Designing a minibinder for a BadM/Rrf2 family regulator

The target is a BadM/Rrf2 family transcriptional regulator from Thermodesulfobacteriales.

Target sequence: MRISRATDYGVRLVVYLAENPKRIIPRTEIAREMDIPGEFLAKIAQNLAKAGIIEIKQGRAGGYLLRRDPSELSLLEVVEALEGEICLNVCVGKPEACHLSKNCKVHLVWEAARDGLRKLLKGIPIANLKFSL

Starting binder: GKTFKVELTAKGLEKMYDKVDDMIDDYDKSDDEEVKELYDEAEDSLEEFKEAAKRKDPSALVKGAIVILFLFLLLTIITGEPVEFVIIIRA

In silico complex, binder last:
Amino acid sequence: MRISRATDYGVRLVVYLAENPKRIIPRTEIAREMDIPGEFLAKIAQNLAKAGIIEIKQGRAGGYLLRRDPSELSLLEVVEALEGEICLNVCVGKPEACHLSKNCKVHLVWEAARDGLRKLLKGIPIANLKFSL
Amino acid sequence: GKTFKVELTAKGLEKMYDKVDDMIDDYDKSDDEEVKELYDEAEDSLEEFKEAAKRKDPSALVKGAIVILFLFLLLTIITGEPVEFVIIIRA
Repeated sequence: MRISRATDYGVRLVVYLAENPKRIIPRTEIAREMDIPGEFLAKIAQNLAKAGIIEIKQGRAGGYLLRRDPSELSLLEVVEALEGEICLNVCVGKPEACHLSKNCKVHLVWEAARDGLRKLLKGIPIANLKFSL
Repeated sequence: GKTFKVELTAKGLEKMYDKVDDMIDDYDKSDDEEVKELYDEAEDSLEEFKEAAKRKDPSALVKGAIVILFLFLLLTIITGEPVEFVIIIRA
């Protein structure tokens, strides 16, 4: 499993907002301070807003505002807002494409791995994260 | 089952990776392709984690969690028993 570049940038965005939770932060500041290419920002922000993690403010004083308490917002929620539900077992999504679906023991091991990954990420509040160049 | 303590740092993940590597040497070497693929994924994931951690990218924790995922899969397959990881995250 490999996370997308958009997810890398989305985590940076949320961490930056979490360090300034009451401030509406302009897009240009986020792009500059977090080293995020502008081509990714609009989509990332839309997905995070759709998930209720941020609010997008319009107008000349606009930008992004965190809508969640950083101590209650998990890394899992941010990752899944950008990647969709974490699905490690190809057999669950596309059984015909995976020869491993013929072995129930292997399927159970992959389900346990997915649950463990989700549990680990859920246990990491955004408040615990920092990023600086 | 067995319990492993793993620090979510470059040194901690390398230590666990090396332990798994030693256990693979004791594992039946009848060319288990699944184990080889998972081992390669763990190696690639560890490299991605190290690069993200060097830049102090907060997404490094996601990449580190993925390394742990592949090490968990390897250990479970190699030992044939349930494995438990206690993950240590330092602020």

Every structure and binding outcome here comes from computation rather than experiment.

1. What does D40A+P58A do, placing alanines in the binder's second and third helices? Result: The variant is predicted to bind far worse than the starting design, our baseline, and has no reliable pose. Binder D40 has no stable target contact, whereas P58 rests against target V11, R12, V15, L129 and F131. That makes P58 the likelier cause, though a double swap cannot establish it.

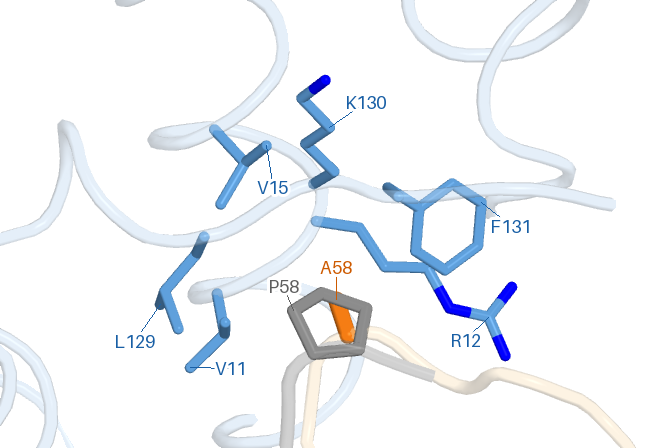
P58A near target V11, R12, V15, L129 and F131, with the old side chain gray, the new one orange and target residues blue. These views use one predicted model apiece and draw its polar contacts as dashes; the text counts only contacts that most of the models share.

2. How does P58E+F72V fare, with both swaps in the third helix? Result: Computed binding drops sharply, and the model cannot place the binder with confidence. Glutamate brings a charge to P58's mostly nonpolar surroundings, while valine shortens the side chain that lies against target A112 and A113. Either could contribute.

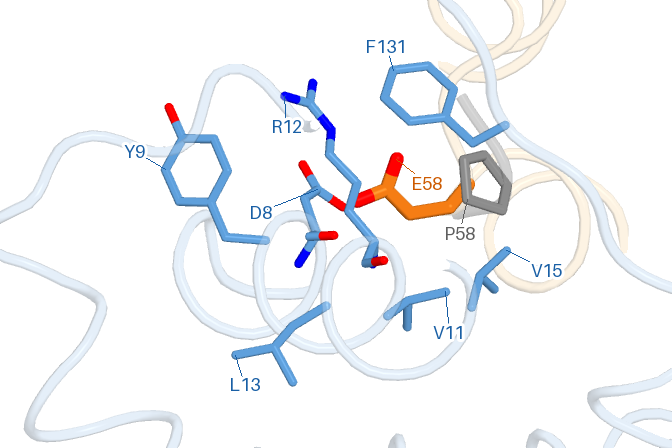
P58E overlaid on the earlier pose, near target D8, V11, R12, V15 and F131.

3. What about E48D+P58F, a shorter acid in the second helix and an aromatic ring in the third? Result: The pair scores far below the baseline, with no dependable pose. Binder E48 only grazes target R2 in the baseline. Phenylalanine is nonpolar but may be too bulky for proline's place, although the two effects cannot be separated.

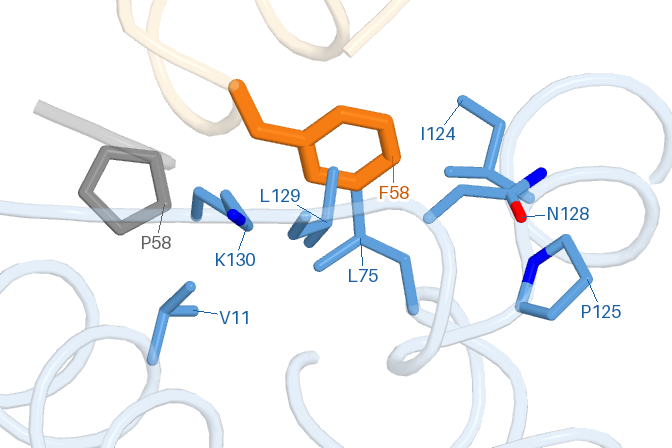
P58F overlaid on the earlier pose, near target V11, L75, I124 and L129.

4. What happens with P58A alone? Result: It is predicted to be severely damaging, again leaving the pose uncertain. This swap is therefore enough for a loss like that of the first variant. Proline's ring probably both fits the patch around target V11, L129 and F131 and stiffens the start of the binder's helix.

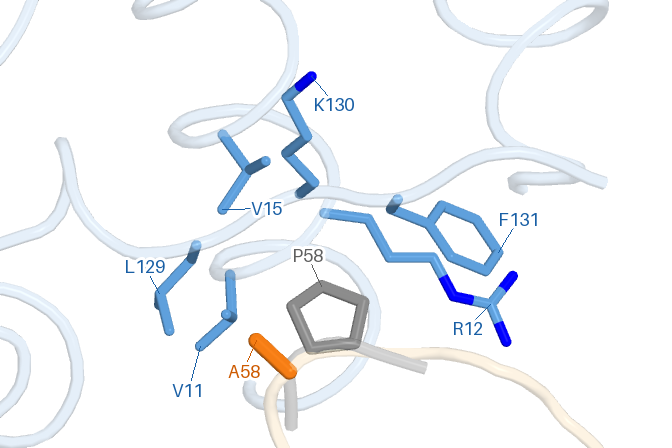
P58A overlaid on the earlier pose, near target V11, R12, V15, L129 and F131.

5. How does threonine compare at that position, in P58T? Result: The variant is predicted to bind much more weakly, and no convincing pose emerges. Threonine is close to proline in size, but it adds a hydroxyl and lacks the backbone constraint. All four replacements are consistent with a need for proline's particular shape and rigidity.

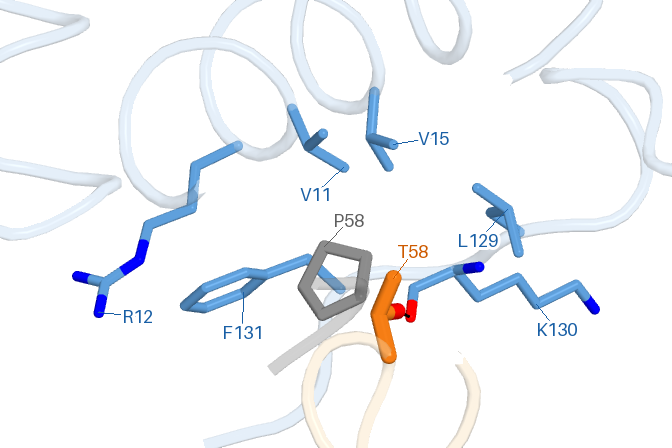
P58T near target V11, R12, V15, L129 and F131.

6. What does L71I do, farther along the third helix? Result: The swap is predicted to be tolerated, scoring about level with the baseline, which stays. Neither side chain makes lasting contact with the target, so exchanging these similar hydrophobic residues plausibly matters little to the interface.

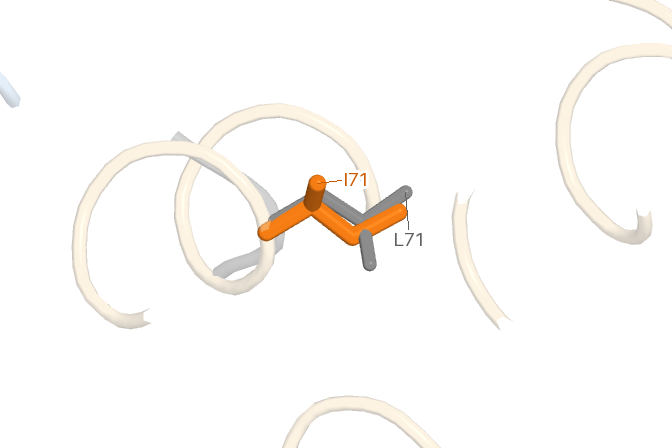
L71I, with no target residue close enough to be drawn.

7. What comes of T76I, near the end of that helix? Result: Computed binding goes down. Both threonine and isoleucine lie against target V109, so the greasier residue finds no new partner. Elsewhere, binder P58 loses touch with target L129, while binder E48 gains a salt bridge to target R2. These shifts do not clearly explain the decline.

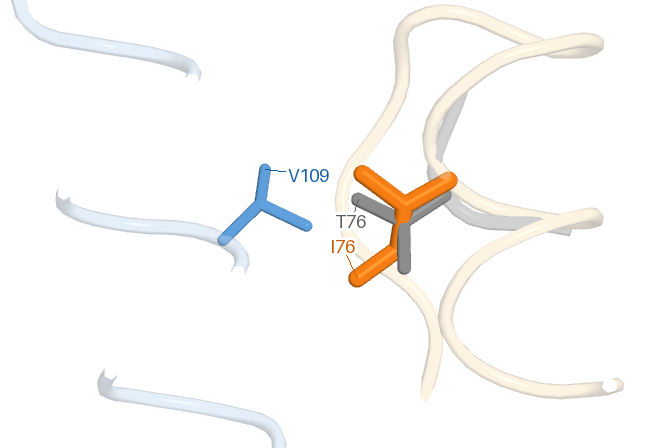
T76I beside target V109.

8. How does F72Q fare, trading a third-helix aromatic ring for a polar amide? Result: Predicted binding is essentially unchanged, and the baseline stays. Glutamine gives up the packing against target A112 and A113. Meanwhile, binder E41 and D44 form salt bridges with target R2, and binder I66 reaches target I3. Either these gains compensate or the ring contributes little.

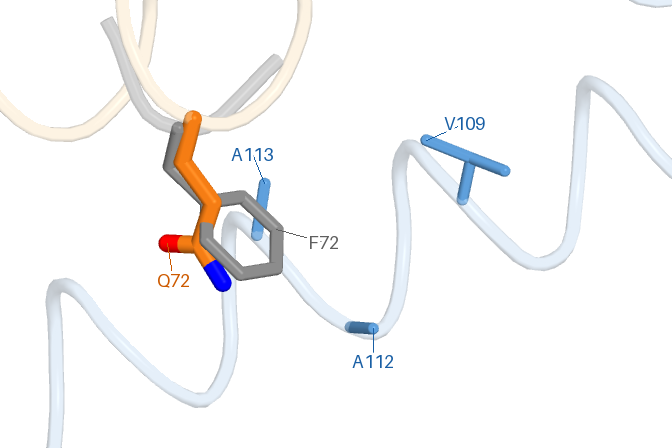
F72Q near target V109, A112 and A113.

9. What happens with A65W, in the middle of the third helix? Result: The variant scores far below the baseline and cannot be docked with confidence. Alanine's methyl group sits against target L120 and L121. Tryptophan suits those leucines chemically, but there is probably no room for it.

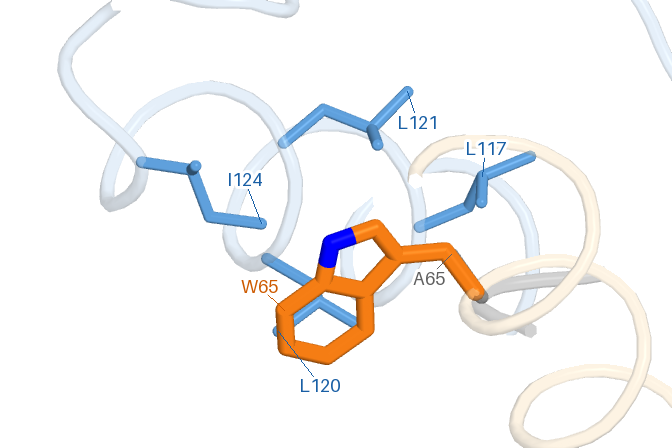
A65W overlaid on the earlier pose, near target L117, L120, L121 and I124.

10. What does E34D do in the binder's second helix? Result: It is predicted to be neutral and is not kept. Glutamate only brushes target V106 and W110, and the shorter aspartate has no persistent contact. New contacts from binder E48 to target R2 and binder L69 to target L117 bring no clear benefit.

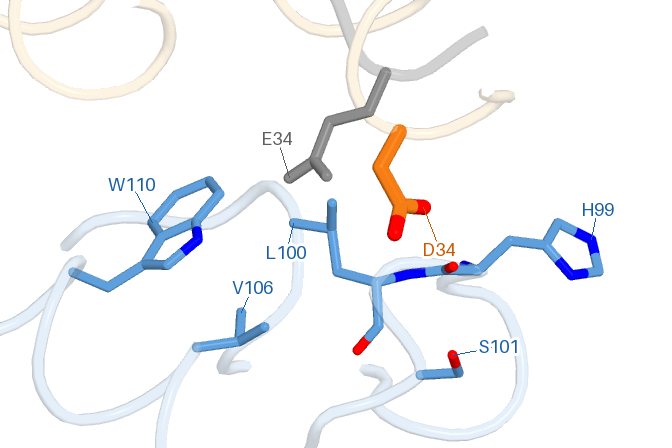
E34D near target H99, L100, S101, V106 and W110.

11. What about D57K, a charge reversal in the loop before the third helix? Result: The binder is predicted to bind far worse, with no trustworthy pose. Aspartate forms a salt bridge with target R12. Lysine removes that pairing and would bring a positive charge near the arginine, which probably accounts for the loss.

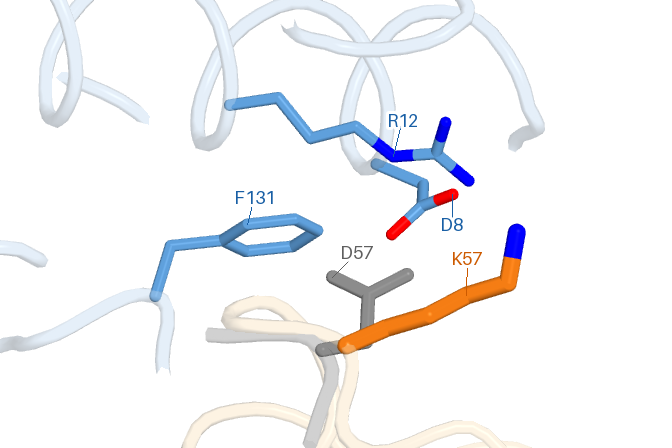
D57K near target D8, R12 and F131.

12. How does the third helix respond to A65E? Result: Computed binding falls steeply. Glutamate still meets target L120 but loses L121. Binder P58, V62 and F72 also lose contact with target R12, V79 and A112, respectively, although the bridge from binder E48 to target R2 appears. A larger, charged side chain among leucines seems to unsettle packing along the helix.

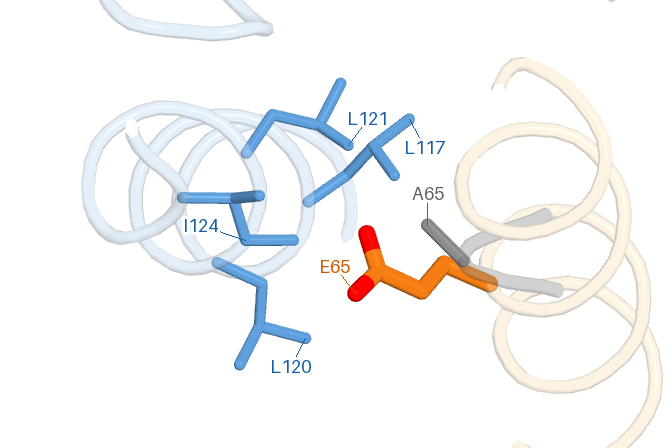
A65E near target L117, L120, L121 and I124.

13. What does F70Y do, adding a hydroxyl to a ring in the third helix? Result: The variant is predicted to bind more tightly and becomes the baseline. Phenylalanine only skims target M1 and W110, whereas tyrosine hydrogen-bonds to the backbone of M1. Binder E48 also pairs with target R2, binder L69 meets target L117, and binder R55 approaches the like-charged target R5. The first two of those also occur with the neutral E34D, so the hydrogen bond is the likelier source of the gain.

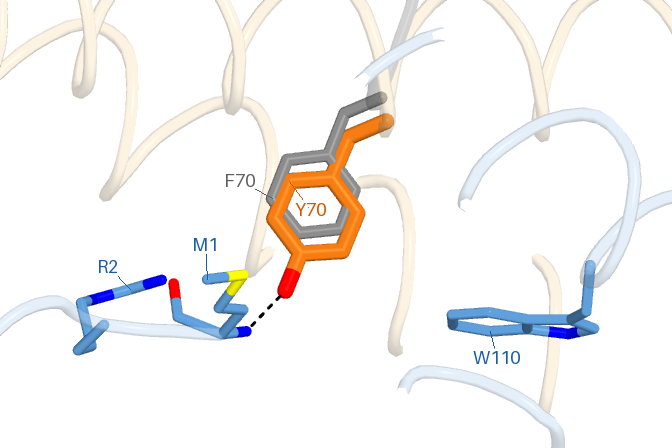
F70Y near target M1, R2 and W110.

14. What happens with I77P, toward the end of the third helix? Result: It scores below the new baseline. Neither residue holds a contact with the target, and the only loss, binder R55's proximity to target R5, does not explain the drop. Proline cannot donate a backbone hydrogen bond and may distort the helix this far from its start.

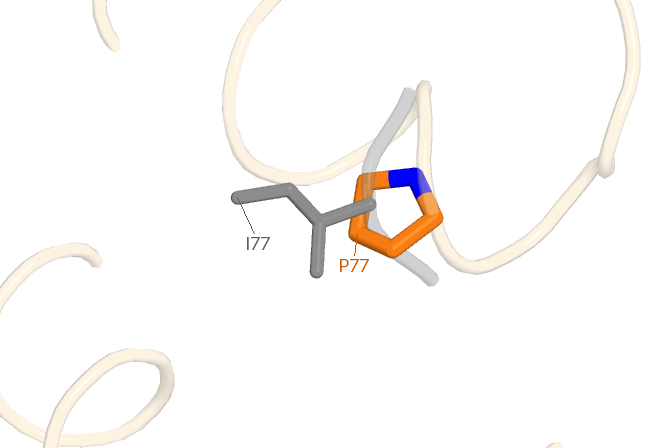
I77P, with no target residue near enough to be shown.

15. How does K63R+I87V fare, with conservative swaps in the third helix and second strand? Result: The pair is predicted to be advantageous and is carried forward with F70Y as the baseline. Arginine keeps lysine's salt bridge to target D8, and it also packs against target I3 and hydrogen-bonds to its backbone. Valine retains isoleucine's contact with target L120. Binder R55 gains a bridge to target D8 and binder I66 meets target L117, while binder P58 loses target R12 and V15. Arginine's extra interactions offer a plausible explanation, but neither swap is tested alone.

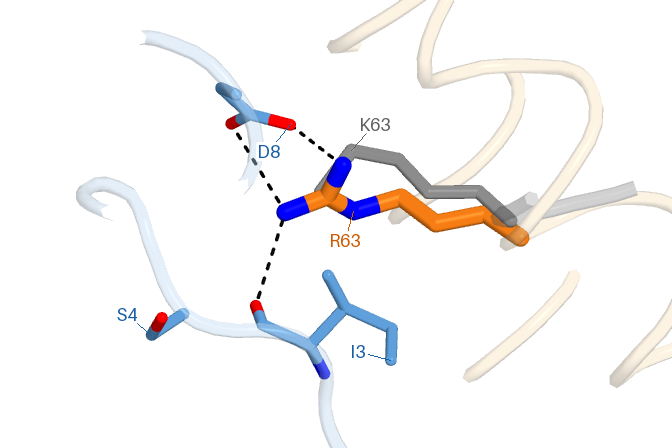
K63R near target I3, S4 and D8.

16. What does A65V do in this baseline? Result: The variant is predicted to bind far more weakly, and the binder adopts a different pose. Alanine sits against target L120, while valine makes only glancing contact with target L75 and L129. Even a modest increase in bulk appears too much for the original arrangement.

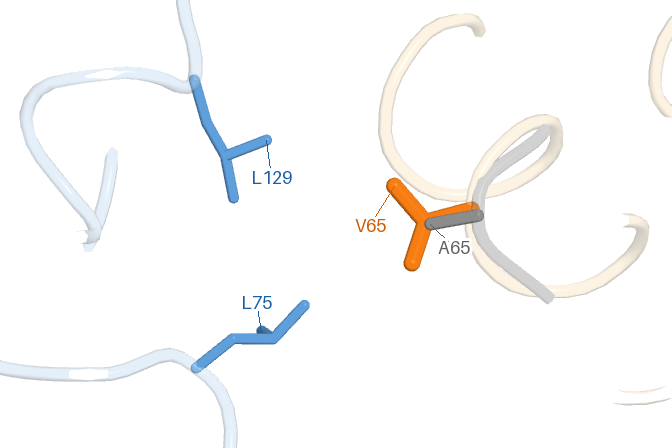
A65V near target L75 and L129, with the old binder overlaid on the new pose.

17. What comes of E41D, in the second helix? Result: Computed binding holds about steady, so the baseline stands. Shortening the acid removes only a faint contact with target M1, which suggests a peripheral position.

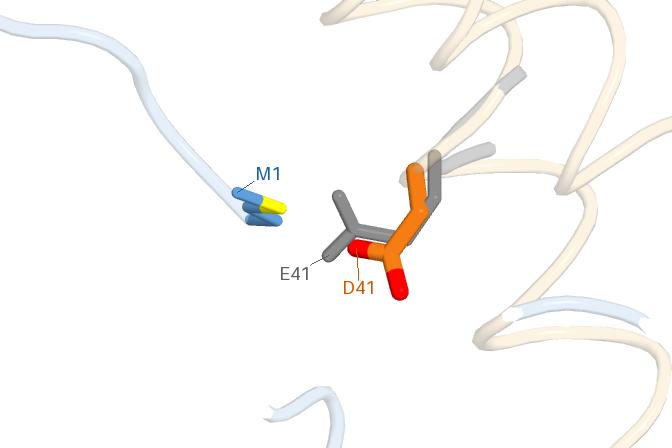
E41D near target M1.

18. How does leucine fare in the third helix, as A65L? Result: It is predicted to be highly damaging. The pose changes, and leucine rests on target L75 instead of alanine's partner, target L120. Every larger residue tried here, charged or hydrophobic, fares much worse, pointing to limited space.

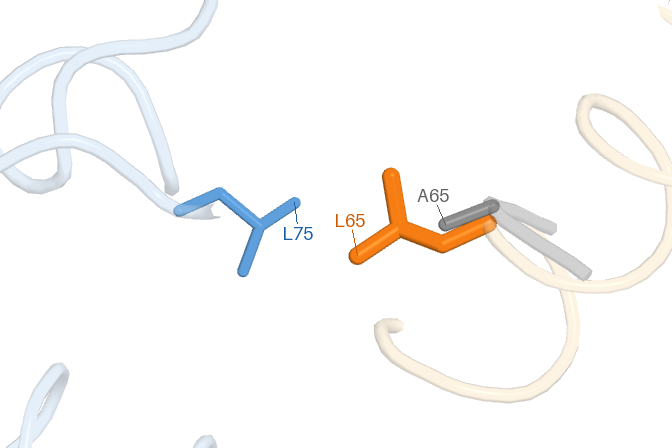
A65L near target L75, with the old binder overlaid on the new pose.

The best design overall carries K63R+F70Y+I87V. It is predicted to bind far better than the starting design, with a confidently modelled interface.

Final binder: GKTFKVELTAKGLEKMYDKVDDMIDDYDKSDDEEVKELYDEAEDSLEEFKEAAKRKDPSALVRGAIVILYLFLLLTIITGEPVEFVVIIRA

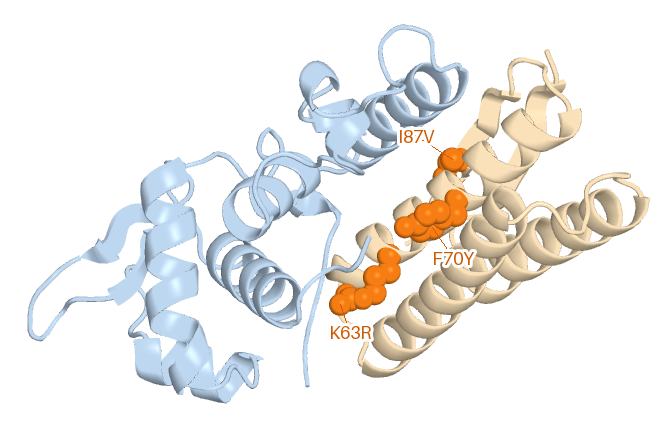
The final complex, with the target pale blue, the binder pale orange and side chains that differ from the start as orange spheres.

For this target, the predictions favor a binder helix laid along a hydrophobic surface, with proline at position 58 against target V11, L129 and F131, and a small alanine at 65 against target L120. Binder L61, V62, I66, L69 and L73 supply more nonpolar packing, though none is varied here. Binder F72 appears less essential, since glutamine is tolerated.

Around that core, the predictions favor specific polar partners: an acid at binder position 57 for target R12, and tyrosine at 70 for the backbone of target M1. Arginine at 63, reaching target D8 and I3, is favored together with valine at 87. The swaps to avoid are replacing binder P58, enlarging A65, reversing the charge of D57 and, less severely, introducing isoleucine at 76 or proline at 77.